# Mutating a minibinder against an ATP-cone protein

The target is an ATP-cone domain-containing protein from the Parcubacteria group, possibly just one domain of it.

Target sequence: MATQVIKKDGSKQPFDAEKIKRAIQGAAQEAGLPEDKASQVATQVSSVVVAQADAQEEIATSEIQSMILAELDKVEPSVSAAWRAYEASKS

Starting binder: SPEEAEALRRLLEEEGIPLAYLMVVLRIATRRVDEGASVEQLRRILEAAREGAERVFSPEERERWRRRNAGRRRRAIRAFVRRLRRAERRQ

Predicted starting complex, target first:
Amino acid sequence: MATQVIKKDGSKQPFDAEKIKRAIQGAAQEAGLPEDKASQVATQVSSVVVAQADAQEEIATSEIQSMILAELDKVEPSVSAAWRAYEASKS
Amino acid sequence: SPEEAEALRRLLEEEGIPLAYLMVVLRIATRRVDEGASVEQLRRILEAAREGAERVFSPEERERWRRRNAGRRRRAIRAFVRRLRRAERRQ
């Protein structure tokens, strides 16, 4: 059964692992990582987040972001800095 | 406005994080200045960076980095503020 993502407006969408991976790769490139390293970080972090999300039937977008940030904080703090800066720029 | 730029300078000076983390944040913020971002958007970016640093680095680590790289931090912050003031005058 596919995990459902609960968006801010209450609607639900299927969890999209590739969207998460692309977002992390973008943040890693913004942080200055070479393309190969950015891809490695994106794959590593997205697979951890996917495994955690698969344990739940439904998950909020905010919880997904918290999972991403928690893992990035451990493995690549410069990428978590870029992620936080990007997310703040959208508000 | 000069008052707003000074407030952002003070916000940045309160951060006690590794120079590499700060430089990523400042690179992102500088790009947003070049794109015409408002001071409020920049404040959100910088406040998110401060909050992230507090989660990632211990108070001891933050103080050590602040002192060890004080000159480079000061110069990077001043360069950002100078660029912000220049952009404001062109608008």

All structures and binding effects here are computed predictions, not laboratory measurements.

## Binder helix 3 and its neighbors

The first variant is R44L. In binder helix 3, R44 lies against target S91 and hydrogen-bonds to its backbone. The calculation strongly disfavors the mutation, and no reliable bound arrangement emerges. Leucine's side chain cannot donate a hydrogen bond, so a polar anchor is probably lost.

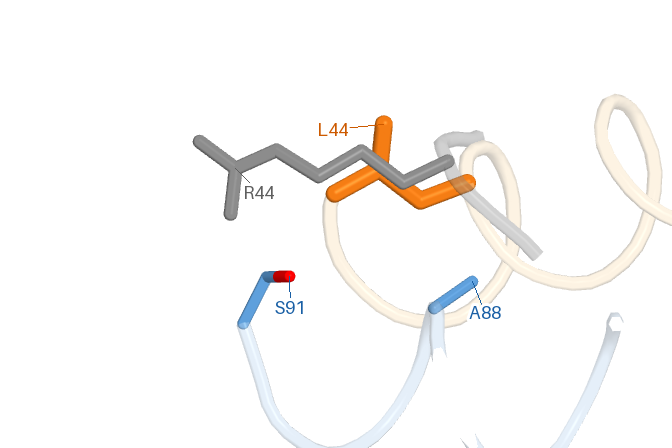
R44L beside target A88 and S91, with the old side chain gray, the new one orange and target residues blue. Here and below, any dashes link polar atoms that lie close in one sampled model; a bond that most other predictions lack is treated as absent in the text.

E3S/I28V/G52A/V56A is also made from the starting design. Binder I28 rests on target E30, A82 and A85, V56 meets target D73 and P77, G52 grazes target R84, and E3 has no lasting contact. This variant comes out far behind in the prediction, with its placement uncertain. Shortening two hydrophobic side chains may loosen the fit, or alanine may crowd position 52; these effects cannot be separated.

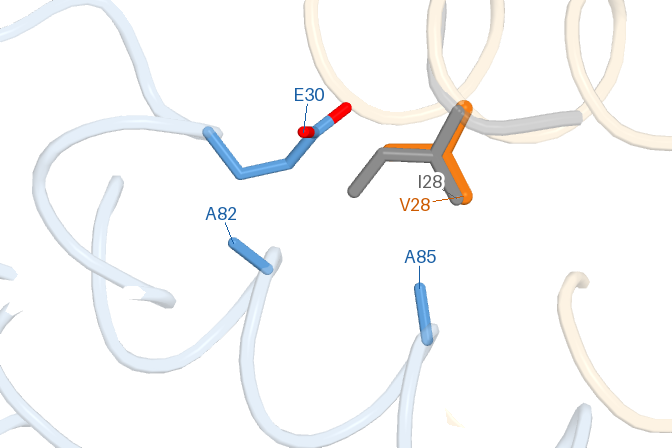
I28V, laid onto the parent's pose, with target E30, A82 and A85.

V56I adds one carbon to the helix 3 valine that touches target D73 and P77. Predicted binding is stronger, and the variant becomes the parent, the design on which further mutations are made. Isoleucine keeps the same partners and likely fills the space beside the proline ring more completely.

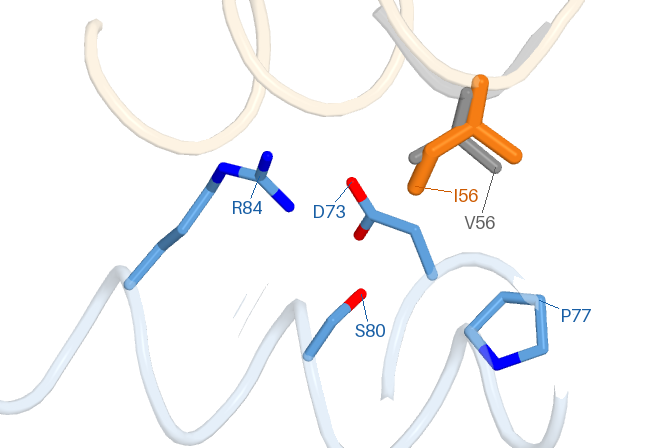
V56I among target D73, P77, S80 and R84.

In L11I/A20D/Q41E/G71R, only binder Q41 starts within reach of the target, brushing its S89. The calculation favors the combination, and all four mutations are carried forward. E41 now sits against target S89 and hydrogen-bonds to it, while binder R44 gains a bond to the backbone of target A88. A carboxylate is a good acceptor for a serine hydroxyl, but the three mutations away from the interface may also contribute.

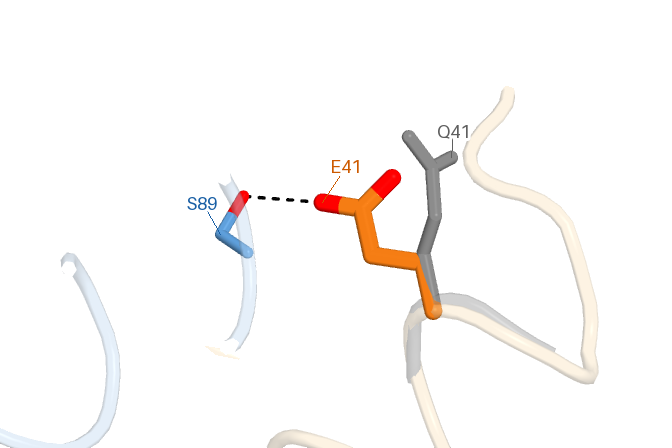
Q41E next to target S89.

## Around target E30 and D73

R27E/R31V/E41K/R55L alters four binder charges. R27 hydrogen-bonds to the backbone of target E30 and A31, R31 forms a salt bridge with target E30, E41 bonds to target S89, and R55 lies near the similarly charged target R84. The variant is far inferior by the score and has no dependable docking. Any relief of repulsion at position 55 is probably outweighed by the lost polar bonds and a new negative charge near target E30.

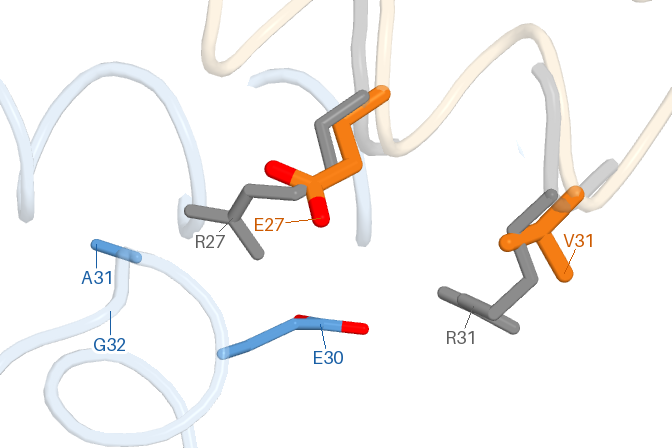
R27E and R31V facing target E30, A31 and G32.

I56Q puts an amide where the binder's isoleucine leans on target D73 and P77. Predicted binding is much weaker. Glutamine hydrogen-bonds to target D73 but gives up the contact with P77. Since valine and isoleucine both reach that proline, nonpolar contact appears to be worth more here than an added hydrogen bond.

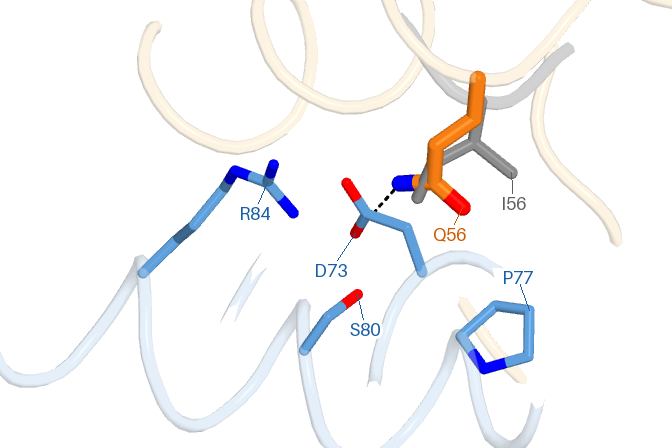
I56Q with target D73, P77, S80 and R84.

## Binder loops and the helical contact face

I17M changes a binder loop residue that makes no persistent contact with the target. The variant comes out ahead in the prediction and becomes the parent. Methionine does not engage the target either, and binder R27 stops resting against target A31, so the contacts do not explain the gain.

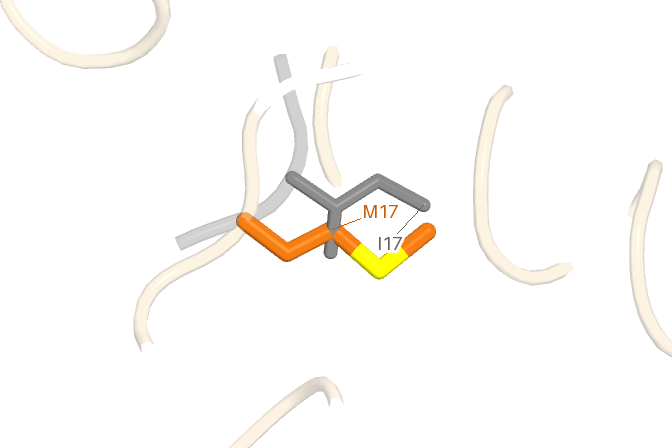
I17M, with no target residue near enough to draw.

Next is Y21F/R32K/I45V/A48L. In the parent, Y21 lies over target P77 and A81, I45 meets target A85 and S89, A48 skims target R84 and A88, and R32 has no regular partner. This variant is expected to be a much weaker binder, and its position on the target is unresolved. The missing tyrosine hydroxyl, the shorter residue at 45 and the added bulk at 48 are all possible causes.

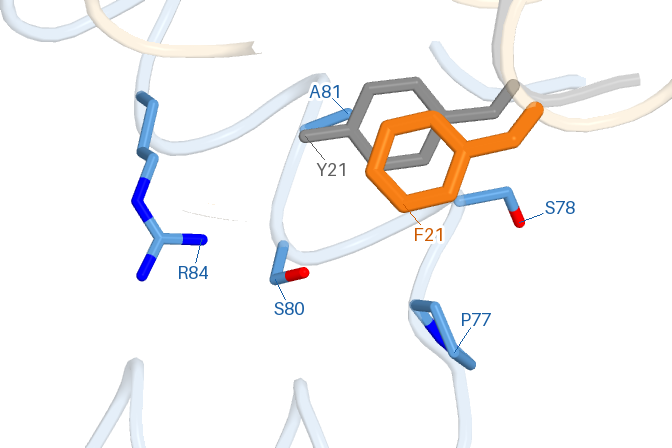
Y21F near target P77, S78, S80, A81 and R84.

G52Q gives a side chain to the binder's helix 3 glycine, which only just reaches target R84. It is heavily disfavored by the calculation, which finds no trustworthy complex. Glycine may be what lets the helix approach the target closely, leaving little room for glutamine.

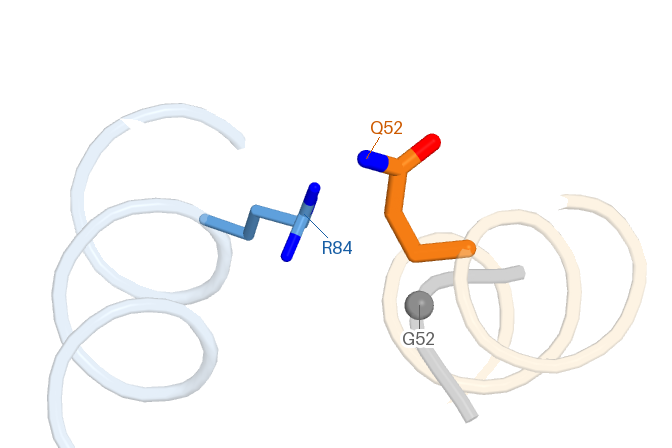
G52Q beside target R84.

R68E reverses the charge of a binder loop residue with no sustained target contact. Predicted binding is essentially unchanged, and the parent keeps R68. Glutamate also stays clear of the target, which probably explains why the charge matters so little.

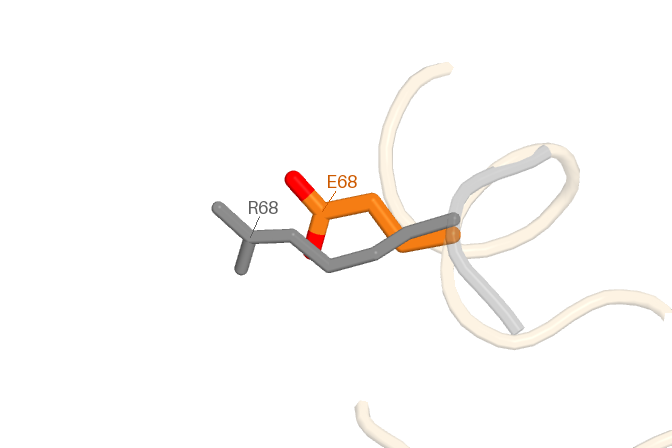
R68E, with no target residue close enough to show.

Y21I/R27M/R44M/F57D spans both contacting helices and a loop. Binder Y21 covers target P77 and A81, R27 bonds to the backbone of target E30, R44 bonds to that of target A88 while touching S91, and F57 lightly brushes target P77. The variant falls far behind in the prediction, without a convincing binding mode. Methionine cannot replace either arginine's hydrogen bonds, although losing the tyrosine ring or adding aspartate could matter as well.

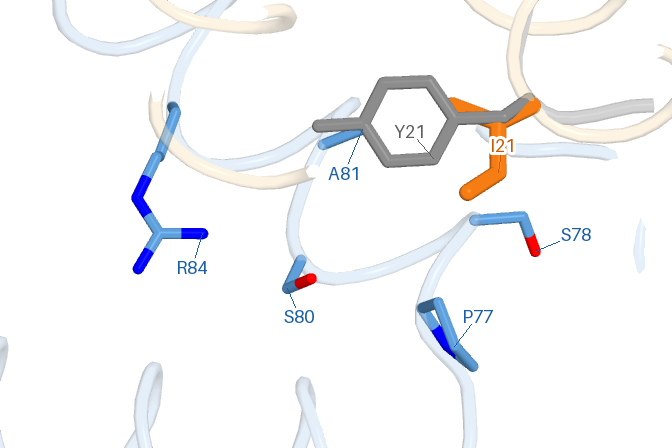
Y21I with target P77, S78, S80, A81 and R84.

G52E places an acid at the binder glycine that grazes target R84. By the score it is far inferior to the parent. A salt bridge with that arginine might look attractive, but no credible bound structure results. Glutamine fares similarly, as does the combination containing alanine, which suggests that space is the constraint.

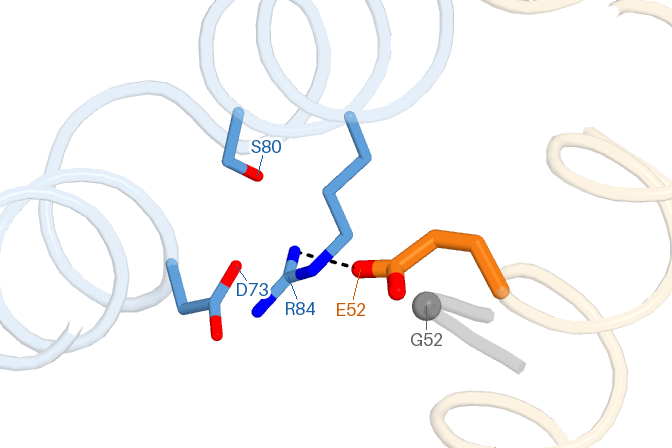
G52E near target D73, S80 and R84.

F57G removes the aromatic ring from a binder loop residue in marginal contact with target P77. This variant is expected to be a stronger binder and takes over as parent. G57 has no stable target contact, but the hydrogen bond from binder E41 to target S89, which had lapsed in the parent, returns. A more flexible loop may let helix 3 settle better, though the evidence is indirect.

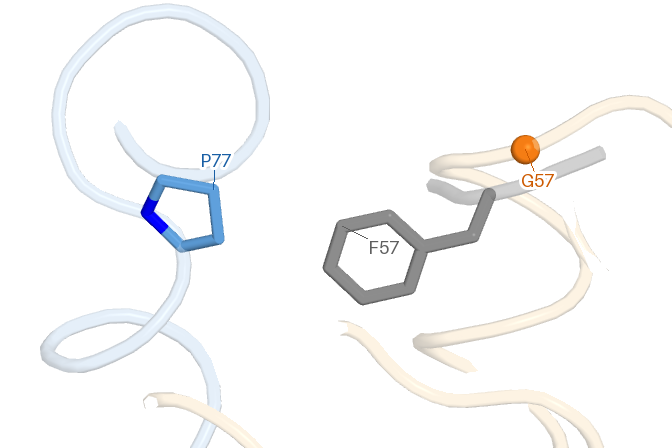
F57G beside target P77.

## The target's C-terminal end

R44K keeps the positive charge of the binder arginine that bonds to the backbone of target A88 and lies against S91. The prediction puts it about level with the parent, so R44 stays. Lysine hydrogen-bonds to the backbone of target S91 instead. Set beside the leucine result, this suggests that the position needs a long, positively charged donor, and that either basic residue can serve.

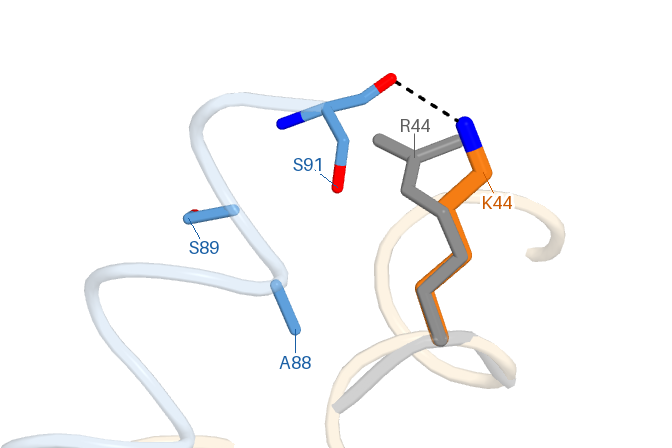
R44K with target A88, S89 and S91.

A48L enlarges a binder helix 3 alanine that only skims target R84 and A88. Predicted binding is weaker, and the mutation is dropped. Both L48 and binder I45 now press against target A88, so the added contact does not account for the decline. The larger side chain may disturb how the helix sits.

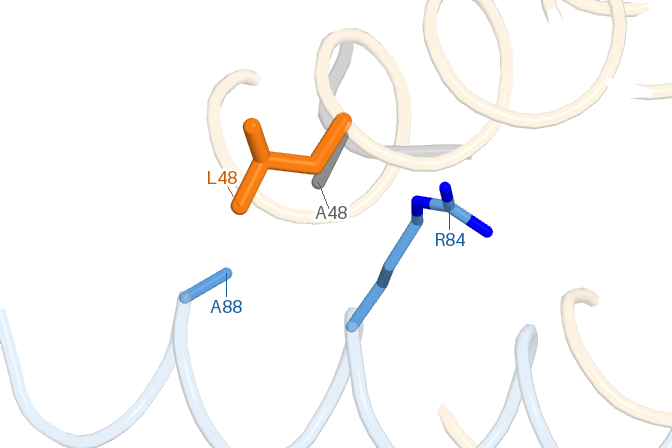
A48L near target R84 and A88.

E41Q/R44K/I45V/I56V makes four conservative changes along binder helix 3. E41 bonds to target S89, R44 engages target A88 and S91, I45 rests on target A85 and S89, and I56 meets target D73 and P77. The calculation disfavors the set by a wide margin. Q41 loses its hold on the target and K44 makes only glancing contact, while both valines keep their partners with less bulk. R44K was neutral alone and valine was already inferior at 56, so several losses may be adding up.

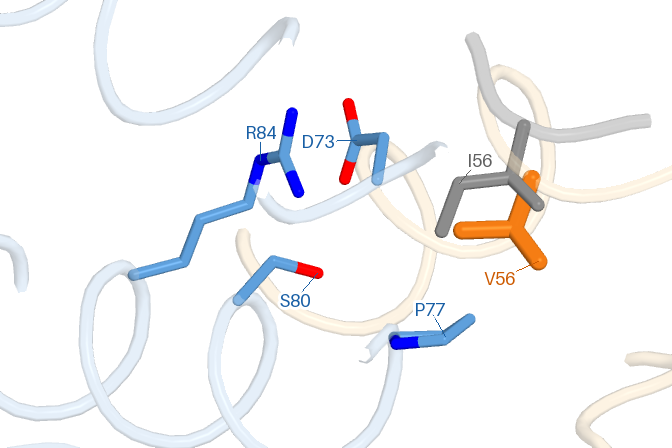
I56V among target D73, P77, S80 and R84.

## The whole interface

The best design is L11I/I17M/A20D/Q41E/V56I/F57G/G71R. Its predicted binding is much stronger than that of the starting design, and its interface is modelled with confidence.

Final binder: SPEEAEALRRILEEEGMPLDYLMVVLRIATRRVDEGASVEELRRILEAAREGAERIGSPEERERWRRRNARRRRRAIRAFVRRLRRAERRQ

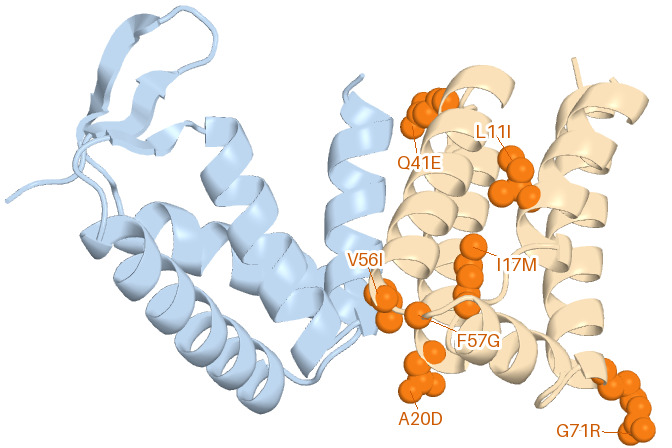
The final complex, with the target pale blue, the binder pale orange and side chains that differ from the start as orange spheres.

The predictions favor a binder that lays two helices across this alanine-rich surface. On binder helix 2, Y21, V24 and I28 supply nonpolar cover for target A31, P77, A81, A82 and A85. Binder R27 bonds to the backbone of target E30 and A31, and R31 pairs with the charge of target E30. Support for these choices is indirect, because V24 is never mutated and the others change only in groups.

On binder helix 3, the calculation prefers isoleucine at 56 against target P77, arginine or lysine at 44 to reach the target's terminal backbone, alanine at 48 and glycine at 52. The favored designs also keep I45 against target A85 and an acceptor, E41, at target S89, though neither is tested alone. In the binder's loops, M17 and G57 are favored without steady contacts of their own.

The predictions argue against a polar amide at 56, leucine in place of the donor at 44, added bulk at 48 or 52, and shortening or stripping several contacting side chains at once.